# Fitting a helical minibinder to RadC

Burying a nonpolar side chain in water is generally favorable, while burying a charge without a partner is costly. The site considered here, on the DNA repair protein RadC from Bacillaceae, presents both kinds of group close together on helices and adjoining loops. A 68-residue minibinder has to cope with that mixture.

Target sequence: MSVIEKAREAVTEYDSIGEHGLISTYDMLSVVLGPFAKRETVEKLSVYSLRSLAEMTVKELEAEGLTRNQAVTLHASMLLGKRSMQSKKERRTVIRSPEDVADYLNCDMGQLNQEHFVTLLLNTKNEIMHKITLFIGSLNASIVHPRELYREAVKYSAASVIVAHNHPSGSPKPSQEDVHITRRLAESGKMIGIELLDHVVIGDGRYVSMKEKGYL

Starting binder: MSSWRRYFRRLVLRIARAFYRLYKRAEQSDNGDARVIEKEFDILLDILAIIIDIASEDDDDDDDSSHH

Backbone model:
Amino acid sequence: MSVIEKAREAVTEYDSIGEHGLISTYDMLSVVLGPFAKRETVEKLSVYSLRSLAEMTVKELEAEGLTRNQAVTLHASMLLGKRSMQSKKERRTVIRSPEDVADYLNCDMGQLNQEHFVTLLLNTKNEIMHKITLFIGSLNASIVHPRELYREAVKYSAASVIVAHNHPSGSPKPSQEDVHITRRLAESGKMIGIELLDHVVIGDGRYVSMKEKGYL
Amino acid sequence: MSSWRRYFRRLVLRIARAFYRLYKRAEQSDNGDARVIEKEFDILLDILAIIIDIASEDDDDDDDSSHH
Repeated sequence: MSVIEKAREAVTEYDSIGEHGLISTYDMLSVVLGPFAKRETVEKLSVYSLRSLAEMTVKELEAEGLTRNQAVTLHASMLLGKRSMQSKKERRTVIRSPEDVADYLNCDMGQLNQEHFVTLLLNTKNEIMHKITLFIGSLNASIVHPRELYREAVKYSAASVIVAHNHPSGSPKPSQEDVHITRRLAESGKMIGIELLDHVVIGDGRYVSMKEKGYL
Repeated sequence: MSSWRRYFRRLVLRIARAFYRLYKRAEQSDNGDARVIEKEFDILLDILAIIIDIASEDDDDDDDSSHH
């Protein structure tokens, strides 16, 4: 069994059991650099810290014994890792108040010329897992049915839900139908065990929380 | 995957218990609560339909796609 075949098997085995920290730098470099990289060069590079390897230029990597193609490949791989770590710093939005809901949805919903009815699916930490548009069109003419909301909630294993819709008029004032829909959704949520935390009506730069108004 | 199956089984048990409790209320109730009991029964039937639909389609390989 070749050195690269052993390295590929090690990566696959530890990935399958979730023990990625057990994959040696030597094995990872062997996979990245391919079968034609000299073993002594791979050993030499594996002694450097990962930070040092990431800071080396293509020319410096060639000086260590890599071909240009191998050096470019390793350099590009390190850049991809760096960019991945930078994007990992982004965090899910935590909902602590109706204002957080309005802020999250404002750019998406404040300017729409039809009513959109959306749900935010939350985990146990009140982090938004998904935003799903359930209906587009007049809510006065359409029935928002609990089954459509809670199908999505069950599908994504939501701990709780928040719903929101916009008024194209720009006024966030709830209609009597909005209040009725809210109570029906809350009742269903109680029965299924997935709580409806709020219903937020979004207008032009403003919002109304059904929970704050006492309709929940 | 195993967390989804645990979540779903718990949901099924919760709904089954809700049906049983509603049935017992209907046995003990006069006409005064009939409309409320029928409404709650309809909601539970809708939820049961969701459960059946999802369970009927859960024969695919979920190992790589259904985790959250």

Every structure and every effect on binding described here is computed, and none is measured. Each variant is built on and compared with the incumbent, the best design so far. Replacements are always in the binder, and three-digit residue numbers belong to the target.

## Asp53His

Asp53, in the binder's second helix, has no assignable partner because the starting design cannot be reliably placed on RadC. The histidine variant underperforms in silico and is dropped. Its placement is equally uncertain, so contacts cannot explain the loss.

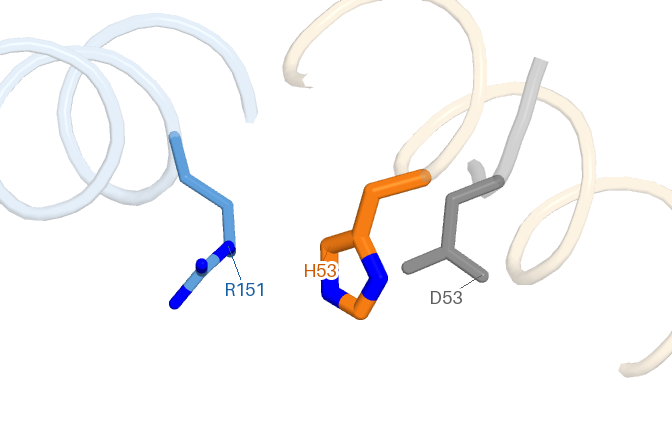
Asp53His near target Arg151, with the old side chain gray, the new one orange and target residues blue. The close-ups each come from a single predicted structure, whose polar contacts are dashed; the text counts only contacts that most of the models share.

## Val36His

Val36, also in helix 2, likewise has no known partner. Histidine leaves the ranking essentially unchanged and the binding mode unresolved, so valine stays.

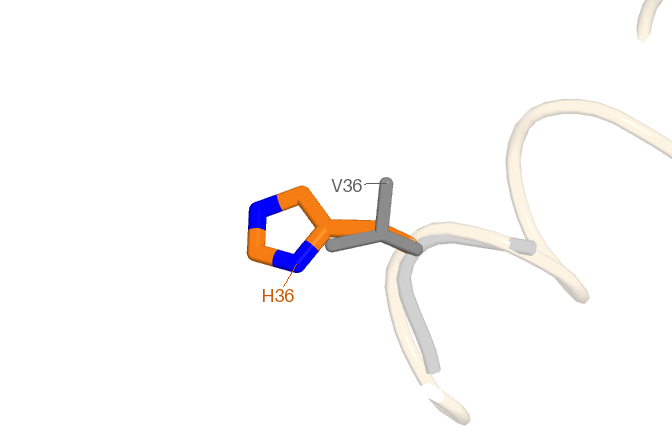
Val36His, with no target residue close enough to draw.

## Tyr7Asn

This replacement shrinks a helix 1 aromatic whose contacts are still undefined. The calculation is indifferent, and tyrosine is retained. Without a trustworthy pose, the tie says little about the position.

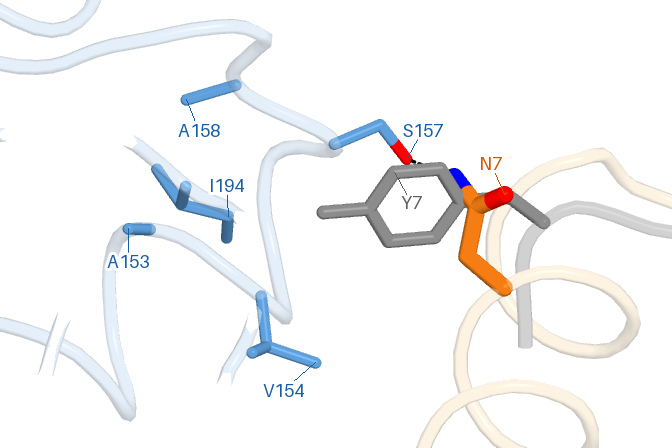
Tyr7Asn with target Ala153, Val154, Ser157, Ala158 and Ile194.

## Ile47Leu

Ile47 in helix 2, with no established contacts, becomes its isomer. The modelled interface improves, making this the incumbent. A credible pose emerges, with Leu47 against target Met191 and Ile192. Leucine branches farther from the backbone and suits helices better, and either property may help it settle on this nonpolar patch.

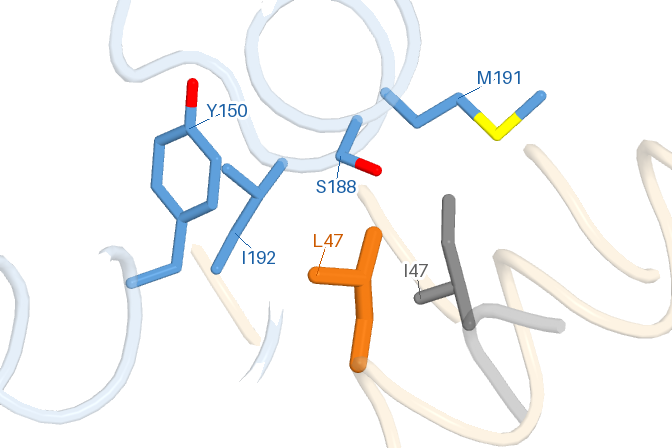
Ile47Leu with target Tyr150, Ser188, Met191 and Ile192.

## Trp4Lys

Trp4, at the start of helix 1, only grazes target Val154 and Ser157. Lysine is favored by the calculation and carried forward. It hydrogen-bonds to Ser157 and the backbone of Lys155, suggesting that a flexible donor serves this polar edge better than a loosely seated ring. Elsewhere, binder Ile51 gains contact with Ile192, while Arg14 loses its packing there and Ile43 leaves Glu187 and Ser188.

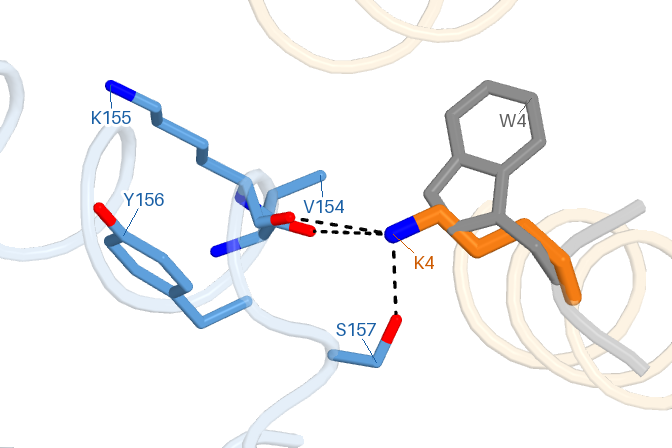
Trp4Lys with target Val154, Lys155, Tyr156 and Ser157.

## Ile43Val

Ile43 in helix 2 rests against target Met191. Trimming it to valine ranks about the same, and the incumbent stands. Valine still reaches Met191, so the extra carbon apparently adds little.

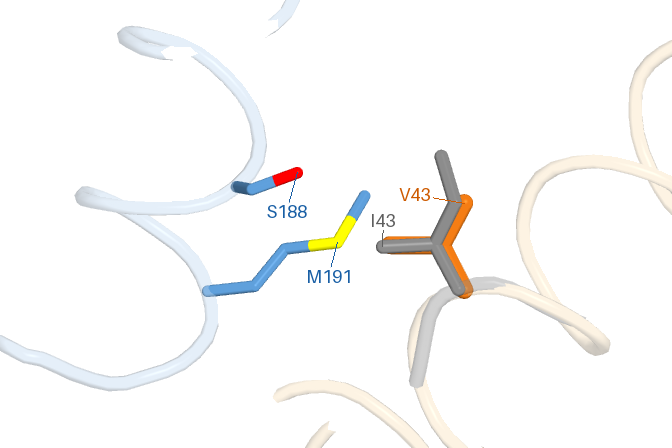
Ile43Val with target Ser188 and Met191.

## Ile15Leu

In helix 1, Ile15 contacts target Ile192. With leucine the modelled interaction gets stronger, and the replacement is kept. Leu15 touches both Met191 and Ile192, so its shape probably covers the nonpolar patch more fully.

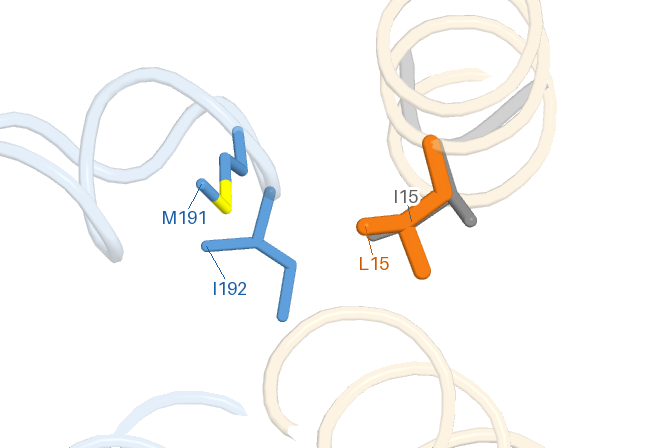
Ile15Leu with target Met191 and Ile192.

## Val36His + Lys39Gln + Ile43Asp

All three positions lie in helix 2. Val36 and Lys39 make no persistent contact with RadC, while Ile43 leans on target Met191. The combination outperforms the incumbent in silico and succeeds it.

Asp43 forms a salt bridge with target Arg184, Gln39 brushes the same arginine, and His36 lightly touches Glu187. Binder Arg14 also regains its packing against Ile192. Adding a negative charge and removing a positive one near an arginine makes chemical sense, but this variant cannot apportion the credit.

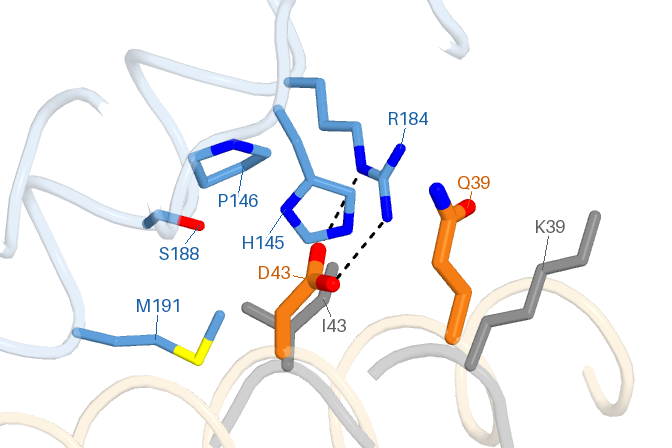
Ile43Asp and Lys39Gln with target His145, Pro146, Arg184, Ser188 and Met191.

## Val12Gln

Val12 in helix 1 has no lasting target contact. Glutamine ranks far worse and is discarded. It makes no lasting contact either, leaving the result unexplained at the interface. One possibility is that valine supports the binder's own fold.

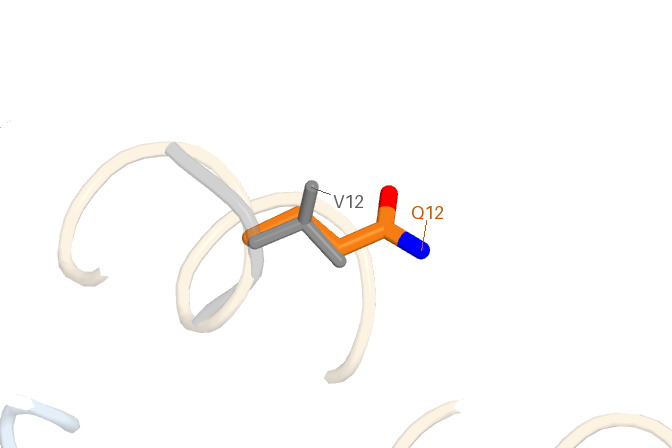
Val12Gln, with no target residue within drawing range.

## Leu44Asn

Leu44 in helix 2 lies against target Met191. The modelled interface deteriorates sharply with asparagine, so leucine stays. Asn44 only skims the methionine, binder Arg10 loses its hydrogen bond to the Gly193 backbone, and Arg14 slips off Ile192. A short polar amide is probably a poor partner for methionine.

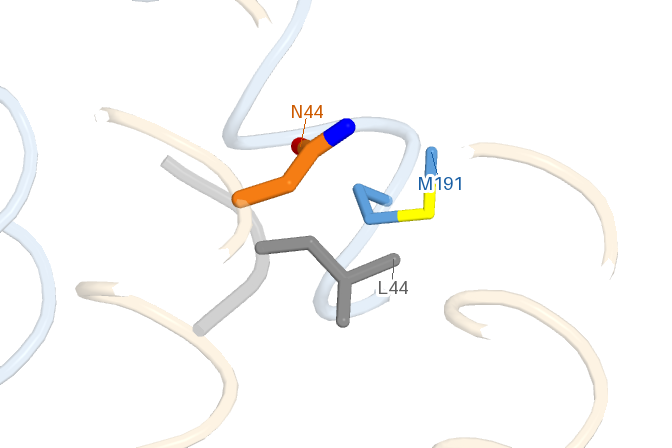
Leu44Asn beside target Met191.

## Asp43Ser

Asp43 supplies the salt bridge to target Arg184. Serine is strongly disfavored by the calculation and is not adopted. Ser43 contacts Met191 instead, and the binder loses three other interactions: Arg10 with the Gly193 backbone, Ala18 with Met191, and Leu47 with Tyr150. This single change supports a role for the carboxylate in positioning the current design.

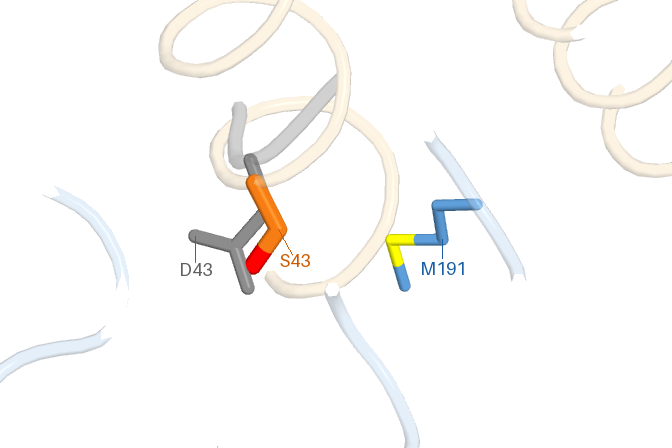
Asp43Ser with target Met191, the old binder superimposed on the new pose.

## Asp46Gln

Asp46 in helix 2 both nestles against target Arg147 and forms a salt bridge with it. The glutamine variant underperforms by a wide margin in silico and is set aside. It can no longer be docked with confidence. Glutamine can hydrogen-bond but carries no charge, which suggests that the ion pair helps anchor the binder.

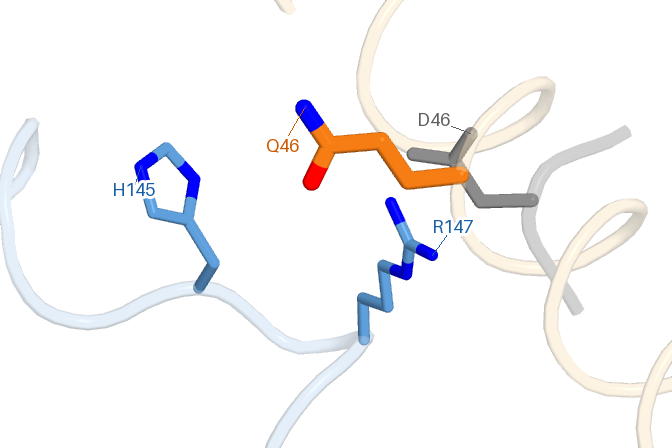
Asp46Gln with target His145 and Arg147.

## Asp64Ala

Asp64 sits in the binder's acidic tail, without a regular partner on RadC. Alanine makes no appreciable difference to the ranking and is not kept. It finds no partner either, consistent with a position outside the interface.

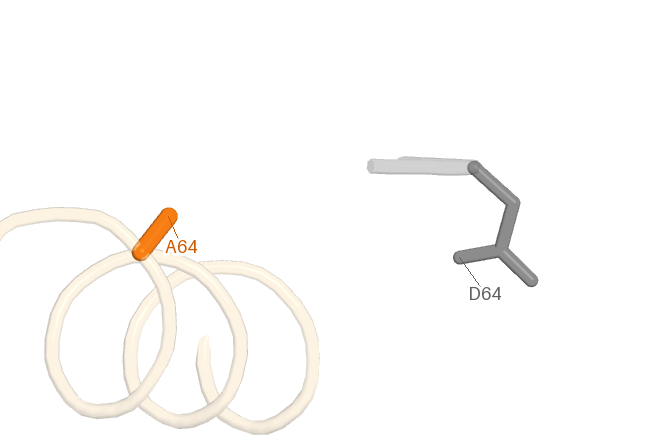
Asp64Ala, with the old binder superimposed on the new pose and no target residue near enough to show.

## Leu15Phe

Leu15 spans target Met191 and Ile192 from helix 1. With phenylalanine the modelled interaction gets much weaker, and leucine remains. The pose becomes unreliable. Isoleucine, leucine and phenylalanine are all hydrophobic, so their differences probably reflect shape, with the rigid ring too bulky here.

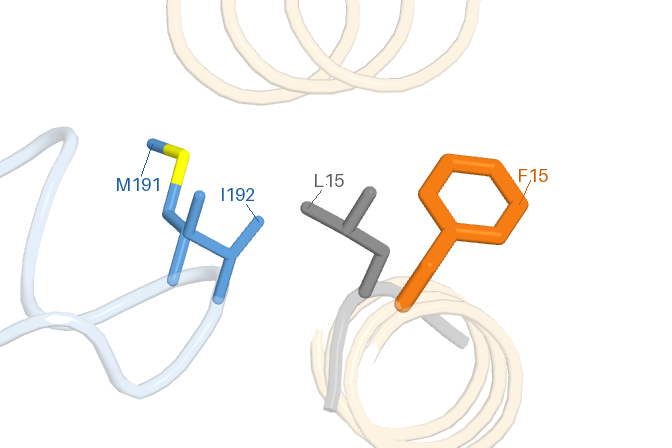
Leu15Phe with target Met191 and Ile192.

## Arg14Asn

Arg14 in helix 1 hydrogen-bonds to the backbone of target Lys190 and lies across Ile192 and Gly193. Asparagine ranks better and joins the incumbent. It preserves both packing contacts and bonds to the Ile192 backbone instead. A compact amide may satisfy the backbone at this helix end with less loss of flexibility than a long arginine.

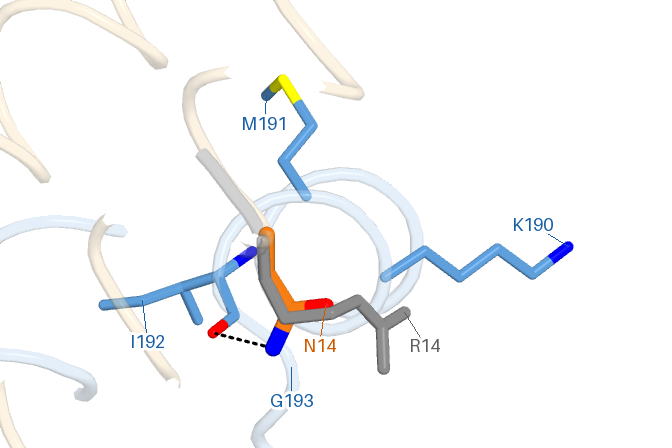
Arg14Asn with target Lys190, Met191, Ile192 and Gly193.

## Phe41Tyr + Leu44Asn + His67Asn

Neither Phe41 in helix 2 nor His67 in the tail consistently touches RadC, whereas Leu44 contacts target Met191. Together, the replacements are disfavored by the calculation, and none is retained. Tyr41 and Asn67 stay off the interface, Asn44 does maintain contact with Met191, and binder Ile50 loses Tyr150. Given its earlier result alone, Leu44Asn is a plausible contributor, although the effects cannot be separated here.

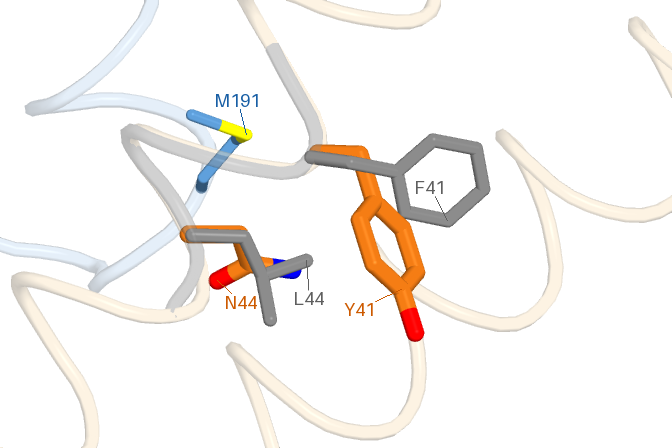
Leu44Asn and Phe41Tyr with target Met191.

## Ser29Ala

Ser29, in the loop between the binder's helices, has no stable target contact. The alanine variant ranks level with the incumbent, which stays. Alanine also remains clear of RadC, so the hydroxyl seems dispensable.

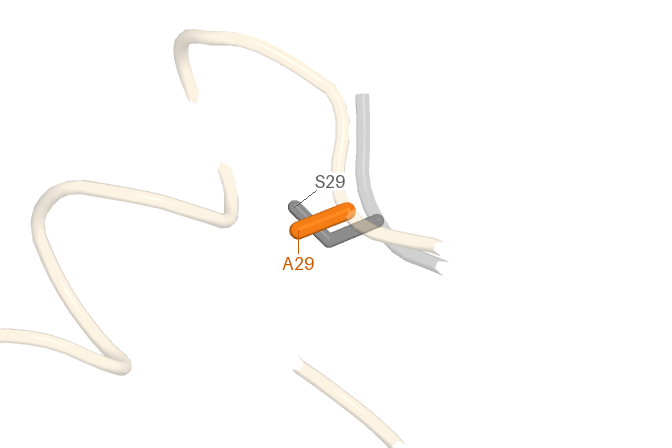
Ser29Ala, with no target residue close enough to appear.

## Ala26Leu

Ala26, late in helix 1, makes no sustained contact with RadC. The modelled interface deteriorates markedly with leucine, and alanine is kept. Leu26 does not engage the target, yet binder Tyr7 loses its hydrogen bond to the Ala153 backbone, Asn14 its packing with Gly193, and Leu15 its backbone hydrogen bond with Met191. The added bulk may shift the binder's helices relative to each other.

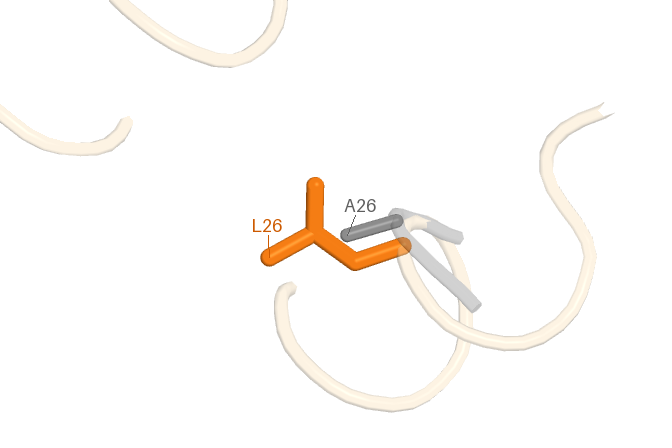
Ala26Leu, with no target residue near enough to draw.

## The resulting design

The best design is the Arg14Asn variant, which carries Trp4Lys + Arg14Asn + Ile15Leu + Val36His + Lys39Gln + Ile43Asp + Ile47Leu. It ranks far better than the start and has a confidently predicted interface.

Final binder: MSSKRRYFRRLVLNLARAFYRLYKRAEQSDNGDARHIEQEFDDLLDLLAIIIDIASEDDDDDDDSSHH

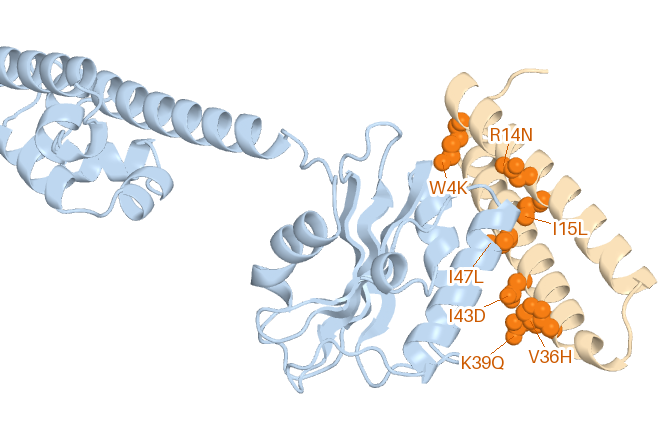
The whole final complex, with the target pale blue, the binder pale orange and side chains that differ from the start as orange spheres.

## What this RadC site wants

The predictions favor an aliphatic center over target Met191 and Ile192, with leucine at binder positions 15, 44 and 47. Leu11 and Ala18 add to that cover, while Phe8, Ile50 and Ile54 extend it over target Val154, although these five were never varied.

Along helix 2, the predictions favor carboxylates facing the target's arginines: Asp43 with Arg184 and Asp46 with Arg147. Asp53 also pairs with Arg151 in the final model. Along helix 1, they favor hydrogen-bond donors that reach the target backbone, notably Lys4 and the compact Asn14, accompanied by Tyr7 and Arg10.

The calculations argue against an aromatic ring at binder position 15, a short polar side chain at 44, and neutralizing Asp43 or Asp46. They also disfavor glutamine at 12 and leucine at 26, so a position without target contacts is not necessarily free to change.